Binding a polar surface on an Anaerotignum DNA-packaging protein

A site rich in charged side chains, amides and exposed backbone poses a chemical problem: these groups already interact well with water, and a binder must compensate for the water it displaces. The site considered here, on a DNA-packaging protein from Anaerotignum, mixes such groups with a few hydrophobic side chains across helices and loops.

Target sequence: MMGLAEYKTALRISHDKLNNDIQSNIEACKKDMERVGITGMDDTDPLIHKAIELFLKWQYNFMAEGEKYERAYKEMRDGLSLCGDYNDRQEKSCSK

Starting minibinder, 64 residues: PSPAARQAHREEVVRDLAHLGGVPLPPPNPTKAQALAVVDRGARRKGFSPARRERYRAVVEALY

Modelled complex:
């Protein structure tokens, strides 16, 4: 997946033994976002990419600050779920 | 890979597992039992799902 190397760099994980785990957590994050109504989950979208990065930093206790990243992820996820560009309730209404 | 390189790699992976679980690092050159204990203690501390705990235990099994 095109984004795995970038996520590993952000997590400061240089070996490949957690690749499958990170991939599983990326999919878990996407499922969690789908659960709250978010659509258009494209890793090239900067906000989707950032949300996944925060989720992963939570899961891997980045810098021993996992609880901070949990809060940041949940706040961003909930904000995205209310944005029309990121749900099916209305078309492209959040930007401009 | 040399025996020293295999040991260093093993230590690196187990250190990352300890860190993500928020638990103390094991001694150098951890045994399989010590590495599994790191995973199990991390799972209790962080509340990992059973599936996530098993994935980390499988990572340890593959190292040894």
């Amino acid at each position: 997946m095109m984004g795995l190397a970038e996520y590993k760099t952000a997590l400061r994980i240089s070996h490949d033994k957690l690749n499958n785990d990170i991939q599983s957590n990326i999919e878990a994050c996407k499922k969690d976002m789908e659960r709250v109504g978010i659509t258009g989950m494209d890793d090239t979208d900067p906000l989707i990419h950032k949300a996944i990065e925060l989720f992963l930093k939570w899961q891997y206790n980045f810098m021993a600050e996992g609880e901070k990243y949990e809060r940041a992820y949940k706040e961003m996820r909930d904000g995205l779920s209310l944005c029309g560009d990121y749900n099916d309730r209305q078309e492209k209404s959040c930007s401009k | 890979p040399s025996p020293a390189a295999r040991q260093a790699h093993r230590e690196e992976v187990v250190r990352d597992l300890a860190h993500l679980g928020g638990v103390p690092l094991p001694p150098p050159n951890p045994t399989k039992a010590q590495a599994l204990a790191v995973v199990d203690r991390g799972a209790r501390r962080k509340g990992f799902s059973p599936a996530r705990r098993e994935r980390y235990r499988a990572v340890v099994e593959a190292l040894y």

Every structure described, and every gain, loss or tie, is estimated by computation rather than measured.

At the start, binder helix 1 runs from the target loop carrying His15 and Lys17 to the target's Tyr60 and Asn61. Helix 3 meets target Lys17, Leu18, Asp21 and Gln59. Each design mutates the incumbent, meaning the best binder so far, and is compared with it.

We begin with p.Lys46Arg: predicted binding goes up sharply. Lysine at this position in binder helix 2 only grazes target Asn61. Arginine rests against that residue and donates hydrogen bonds to the backbone of target Trp58 and Gln59. Both side chains are positive, so the gain probably comes from the reach and multiple donors of the guanidinium group. This design becomes the incumbent.

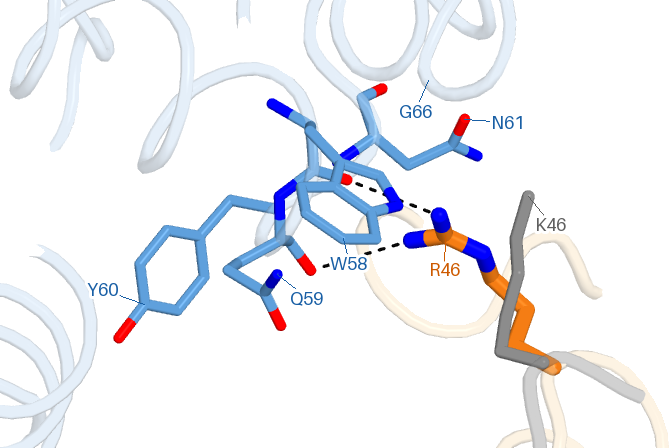
The p.Lys46Arg site, with the old side chain gray, the new one orange, and target residues including Trp58, Gln59 and Asn61 blue. The close-ups each come from a single predicted structure, whose polar contacts are dashed; some don't hold up in repeat predictions, and the text doesn't count them.

The p.Arg46Gln variant is expected to leave the binder less able to bind the target. The backbone hydrogen bonds disappear, and contact with target Asn61 becomes marginal. Glutamine can donate hydrogen bonds too, but it is shorter and neutral, and apparently cannot engage these carbonyls. Arg46 stays in the binder.

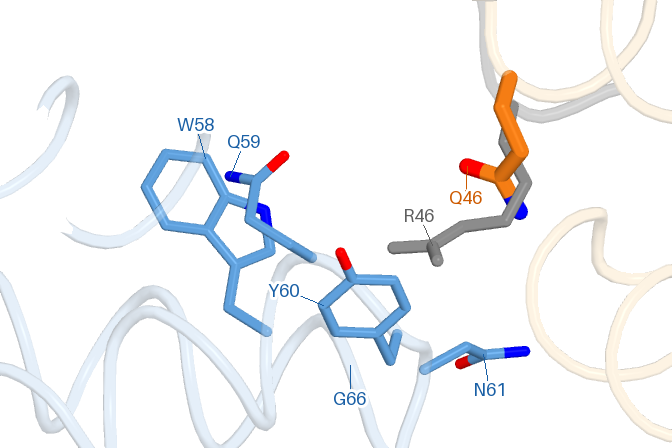
Mutation p.Arg46Gln beside target Trp58, Gln59 and Asn61.

The pair p.Tyr56Leu/p.Val59Ile is predicted to render the binder more potent. In helix 3, binder Leu56 still lies against target Asp21 but lacks tyrosine's hydrogen bond to it and its contact with target Leu18. Binder Ile59 settles against target Lys17 and Leu18, where valine only brushed Lys17.

Elsewhere, binder Arg52 trades a hydrogen bond to the target's Gln59 side chain for a salt bridge with Asp21, and binder Arg55 meets target Ser24. Hydrogen bonds from binder Glu12 to target Ser14 and from binder Arg46 to the target's Gln59 backbone are lost. The new packing and charge pairing may outweigh these losses, though neither mutation can be credited alone. Both enter the incumbent.

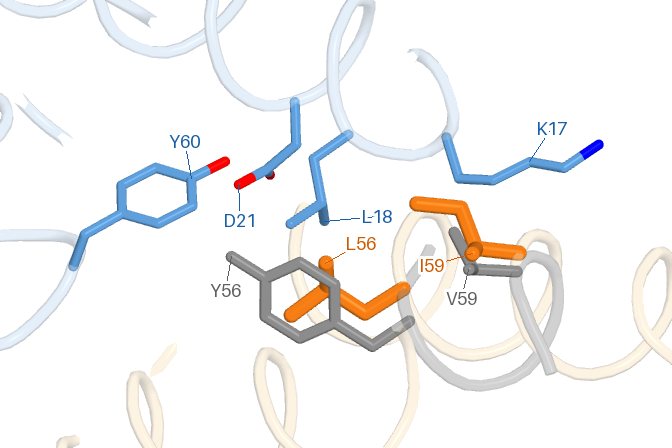
Mutations p.Tyr56Leu/p.Val59Ile with target Lys17, Leu18, Asp21 and Tyr60.

Benchmarked against this incumbent, p.Glu12Lys/p.His19Asn ranks lower for predicted binding. Binder Lys12 touches target His15 as glutamate did. Binder Asn19, however, loses histidine's hydrogen bonds with target Asn61 and its contact with Ala64, while binder Arg46 lets go of target Trp58 and Asn61. The contacts point toward position 19, but the charge reversal may also contribute. Neither mutation is kept.

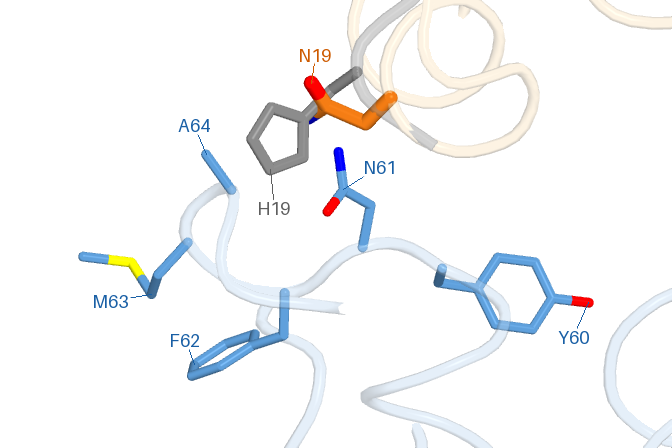
Mutation p.His19Asn near target Tyr60, Asn61 and Ala64.

Under p.Glu12Trp, interaction with the target is predicted to be strongly disfavoured. The indole keeps glutamate's contact with target His15 and adds one with Ser14, so the contacts do not explain the drop. Touching more of the target is no guarantee of a better design, and the binder retains Glu12.

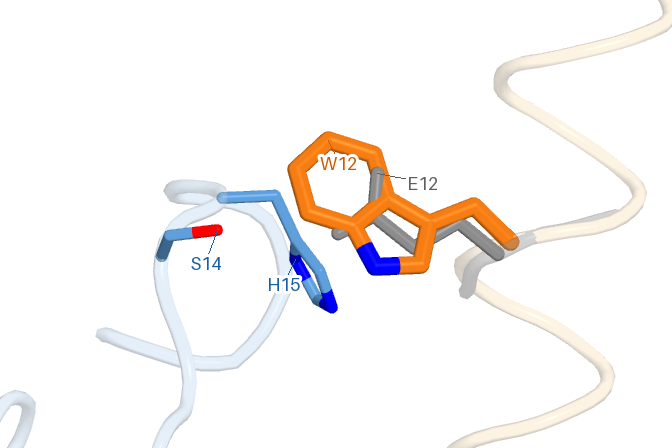
Mutation p.Glu12Trp beside target Ser14 and His15.

Next comes p.Val13Met/p.Leu20Met: computed binding goes down steeply. In helix 1, binder Met13 keeps target Lys17 but exchanges His15 for Leu18, while binder Met20 keeps target Tyr60 and loses Leu18. Binder His9 also leaves target His15, and binder Ile59 leaves target Lys17 and Leu18. Long, flexible chains may unsettle a fit made by compact, branched ones. The incumbent stands.

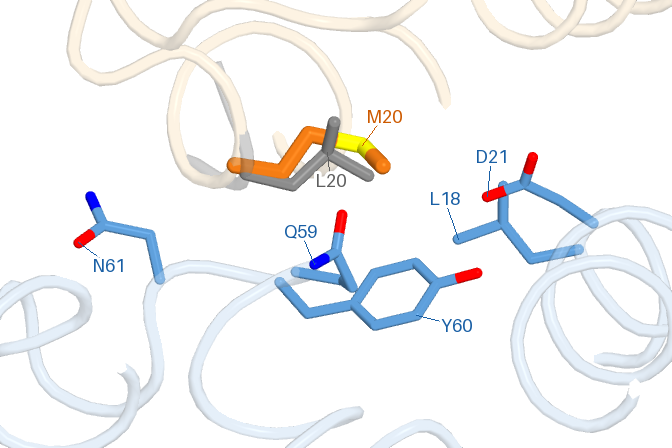
Mutation p.Leu20Met among target Leu18, Asp21 and Tyr60.

The p.Leu20Thr variant is expected to leave the binder less able to bind. Threonine keeps leucine's contact with target Tyr60 but loses Leu18, and a restored hydrogen bond between binder Glu12 and target Ser14 does not compensate. A small, polar side chain probably covers this hydrophobic patch less well. Leucine is retained.

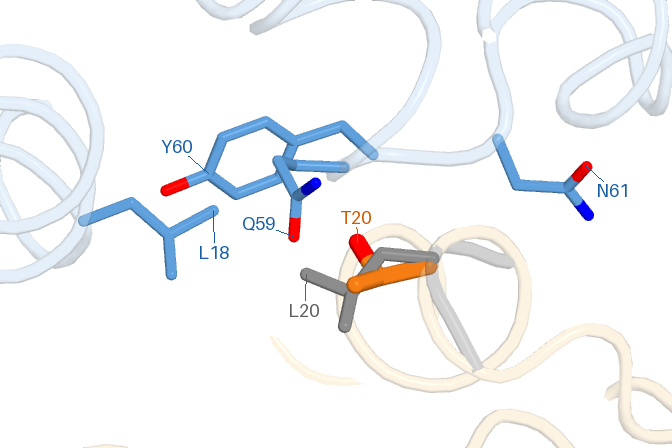
Mutation p.Leu20Thr with target Leu18 and Tyr60.

In the model, p.Asp16Ala/p.Arg46Lys renders the binder far less potent. The variant cannot be placed reliably, so we can reason only from what is removed. Binder Asp16 hydrogen-bonds to target His15, which alanine's methyl group cannot do, and binder Arg46 bonds to the backbone of target Trp58. Lysine has already fared worse at position 46, so the cost of alanine itself is unknown. Both mutations are dropped.

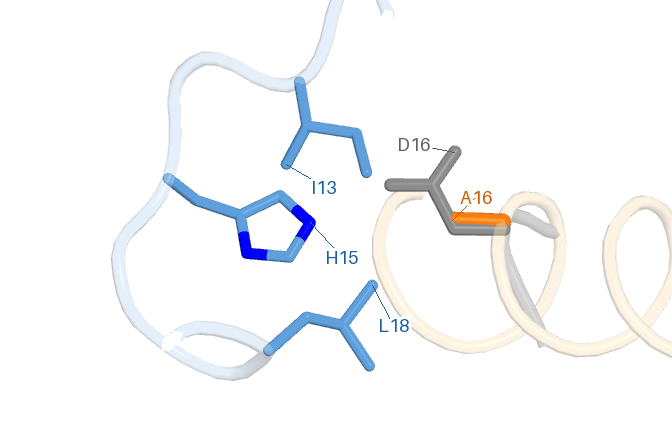
Mutation p.Asp16Ala overlaid on the incumbent's pose, near target Ile13, His15 and Leu18.

Compared with the incumbent, p.Arg46Asn/p.Arg52Asn ranks far lower for predicted binding, and its position on the target is uncertain. The binder's Arg46 and Arg52 bond to the backbone of target Trp58 and Gln59 respectively, and the latter arginine also pairs with target Asp21. Asparagine plausibly lacks both the length and the charge for these roles. The arginines remain.

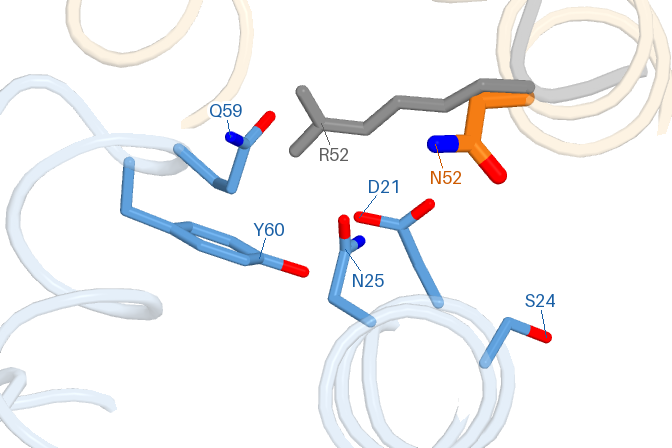
Mutation p.Arg52Asn overlaid on the incumbent's pose, near target Asp21 and Gln59.

With p.Ile59Val/p.Ala62Asp, interaction with the target is predicted to be favoured. Returning binder position 59 to valine leaves only faint contact with target Lys17 and Leu18. Binder Asp62, however, forms a salt bridge with target Lys17, where alanine had no stable partner. The charge pair is a likely source of the gain, although it is not tested alone. Both mutations pass into the incumbent.

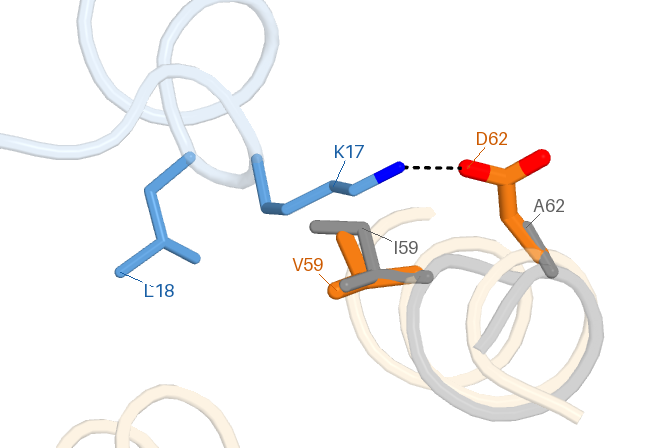
Mutations p.Ile59Val/p.Ala62Asp beside target Lys17 and Leu18.

Consider p.Arg52Glu/p.Asp62Ser: predicted binding falls a long way, and no dependable bound structure emerges. Glutamate would put a negative charge near target Asp21, which binder Arg52 pairs with, and could not donate a hydrogen bond to the target's Gln59 backbone. Serine cannot maintain the salt bridge to target Lys17. Lost charge complementarity is a reasonable explanation, and the design is set aside.

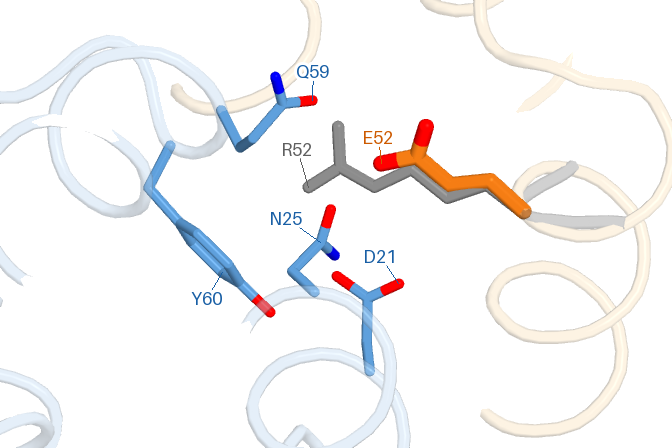
Mutation p.Arg52Glu overlaid on the incumbent's pose, near target Asp21, Asn25 and Gln59.

The p.Leu20Ile variant is expected to leave the binder about as able to bind as before. In the current incumbent, leucine rests on target Tyr60, and isoleucine reaches target Leu18 as well, with no evident benefit. Either branched hydrophobic residue seems to suit the position, and leucine stays.

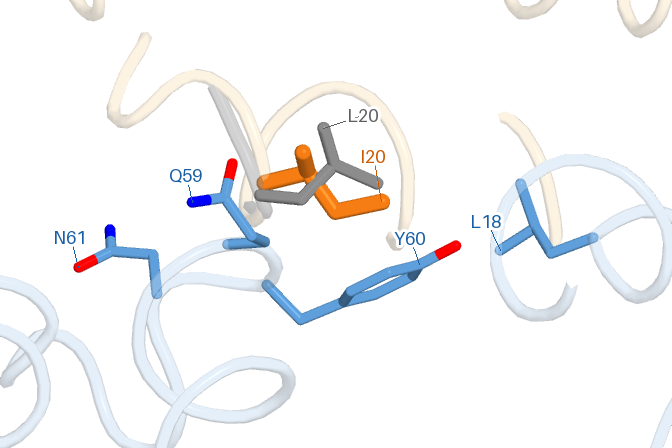
Mutation p.Leu20Ile with target Leu18 and Tyr60.

The pair p.His9Tyr/p.Leu63Gln is computed to render the binder less potent. Binder position 9 still lies against target His15 and Lys17, and position 63 against target Lys17, so the contacts offer no clear explanation. The larger ring may fit less well, or glutamine may be a poorer partner for lysine's hydrocarbon stem. Neither is adopted.

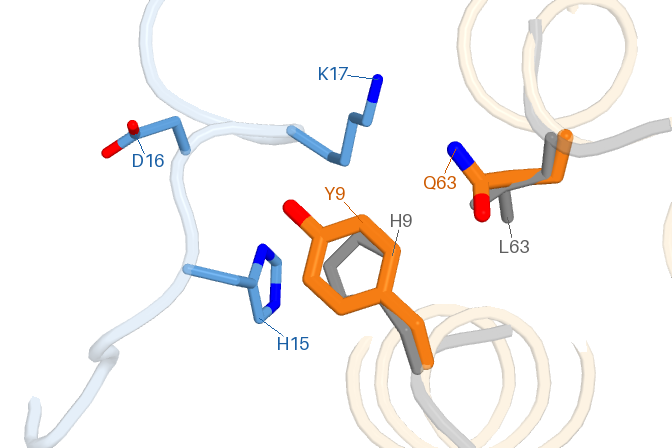
Mutations p.His9Tyr/p.Leu63Gln near target His15, Asp16 and Lys17.

Set against the incumbent, p.Val13Asn ranks far lower for predicted binding. Binder Val13 nestles against target His15 and Lys17, whereas the variant has no trustworthy placement. Asparagine is similar in size, which suggests that the trouble lies in its shape or in the cost of stripping water from its amide. Valine is kept.

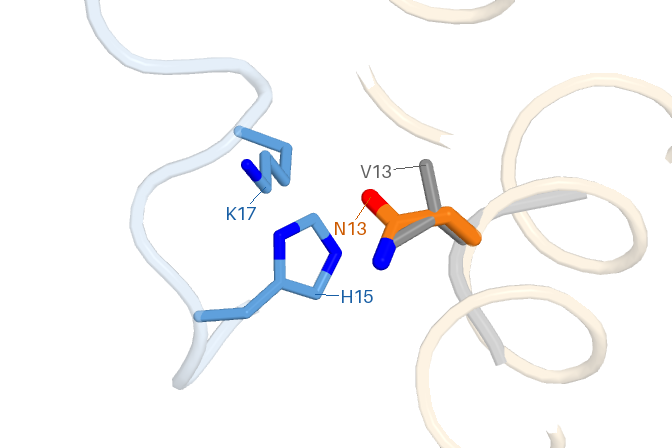
Mutation p.Val13Asn overlaid on the incumbent's pose, beside target His15 and Lys17.

Under p.Glu12Gln, interaction with the target is predicted to be essentially unaffected. Contact with target His15 becomes slight, and binder His19 loses touch with target Met63. The negative charge at binder position 12 therefore appears dispensable, and the earlier tryptophan result may instead reflect bulk or hydrophobicity. The incumbent keeps glutamate.

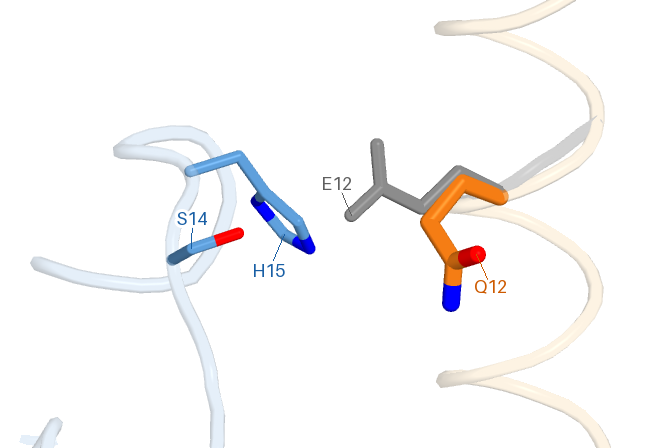
Mutation p.Glu12Gln beside target Ser14 and His15.

Take p.Arg55Asn/p.Leu56Asn: modelled binding goes down greatly, and the new contacts cannot be assigned. In the incumbent, binder Arg55 forms a salt bridge with target Asp21 and a hydrogen bond with Ser24, while binder Leu56 leans on the same aspartate. The asparagines remove both charge and nonpolar surface, and may also weaken helix 3, since asparagine is a poor helix former. Both are discarded.

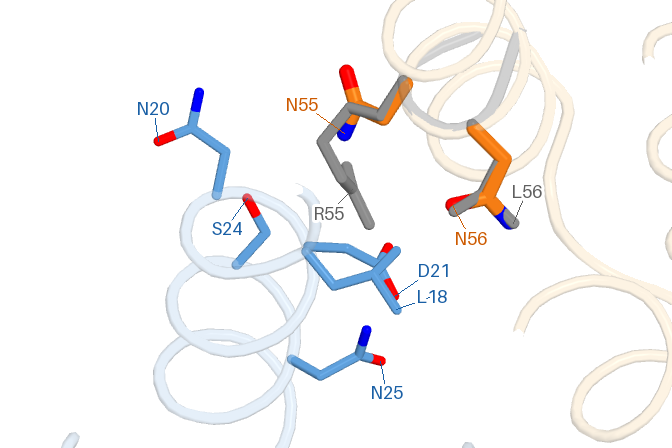
Mutations p.Arg55Asn/p.Leu56Asn overlaid on the incumbent's pose, near target Asp21 and Ser24.

The combination p.Val13Glu/p.Leu20Tyr is predicted to render the binder much less potent, with no well-defined bound arrangement. Glutamate might seem a good partner for target His15 and Lys17, but it replaces a valine that fits against them. Tyrosine may meanwhile be too large for leucine's place on target Tyr60. The two effects cannot be separated, and the incumbent is unchanged.

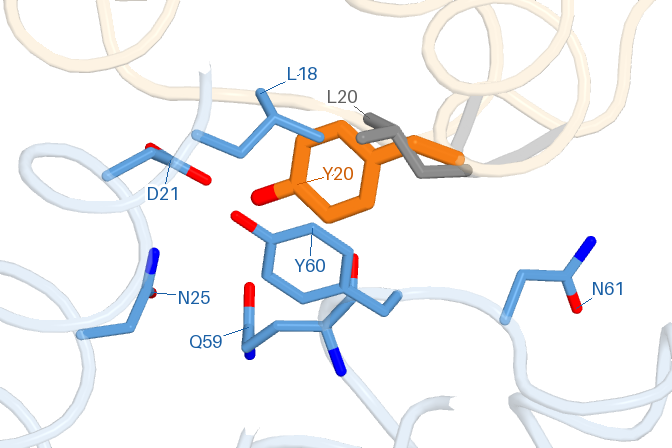
Mutation p.Leu20Tyr overlaid on the incumbent's pose, near target Leu18, Asp21 and Tyr60.

Benchmarked against the incumbent, p.Gly22Ile/p.Leu63Gly ranks far lower for computed binding and cannot be positioned with confidence. Binder Gly22 sits in a loop that skims target Asn61, where isoleucine could crowd the target or strain the turn. Glycine at binder position 63 removes the side chain that meets target Lys17 and may fray the helix end. Neither mutation is carried forward.

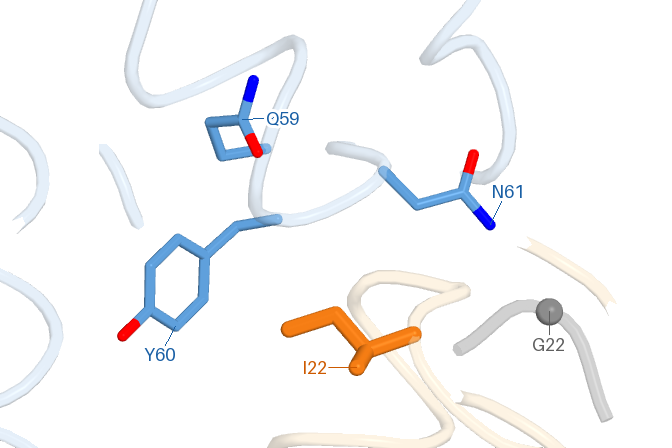
Mutation p.Gly22Ile overlaid on the incumbent's pose, near target Gln59, Tyr60 and Asn61.

The best design overall is thus p.Lys46Arg/p.Tyr56Leu/p.Ala62Asp, with binder position 59 back at its original valine. It ranks far above the start for predicted binding, and its interface is modelled with confidence.

Final sequence: PSPAARQAHREEVVRDLAHLGGVPLPPPNPTKAQALAVVDRGARRRGFSPARRERLRAVVEDLY

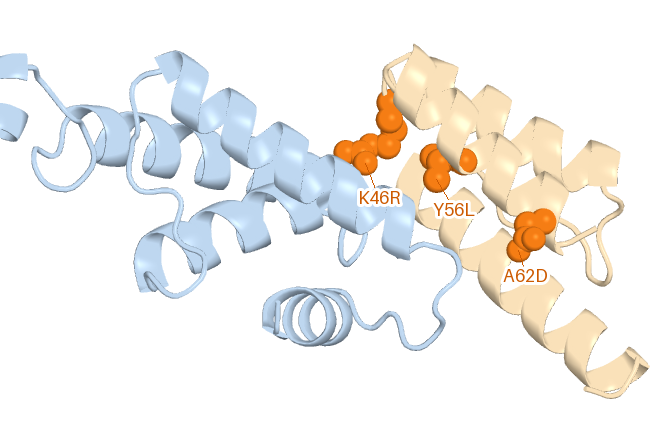
The whole final complex, with the target pale blue, the binder pale orange and the side chains that differ from the start as orange spheres.

For this target, the predictions favour long, positive hydrogen-bond donors facing the exposed backbone and the acidic patch. Binder Arg46, the best supported by single mutations, reaches the backbone of target Trp58. Binder Arg52 and Arg55 pair with target Asp21, with binder Leu56 alongside. Target Lys17 appears best served by an acid at binder position 62, together with nonpolar contact from binder Val13 and Leu63.

Along helix 1, the predictions favour valine at position 13 and leucine or isoleucine at position 20, facing target Tyr60. Binder His9 and Asp16 attend to target His15, and binder His19 to target Asn61, though their value is inferred only from paired mutations. Binder position 12 accepts glutamate or glutamine. The changes to avoid, on these predictions, are shortening the arginines or reversing their charge, putting polar or longer side chains at positions 13 and 20, and placing tryptophan at position 12.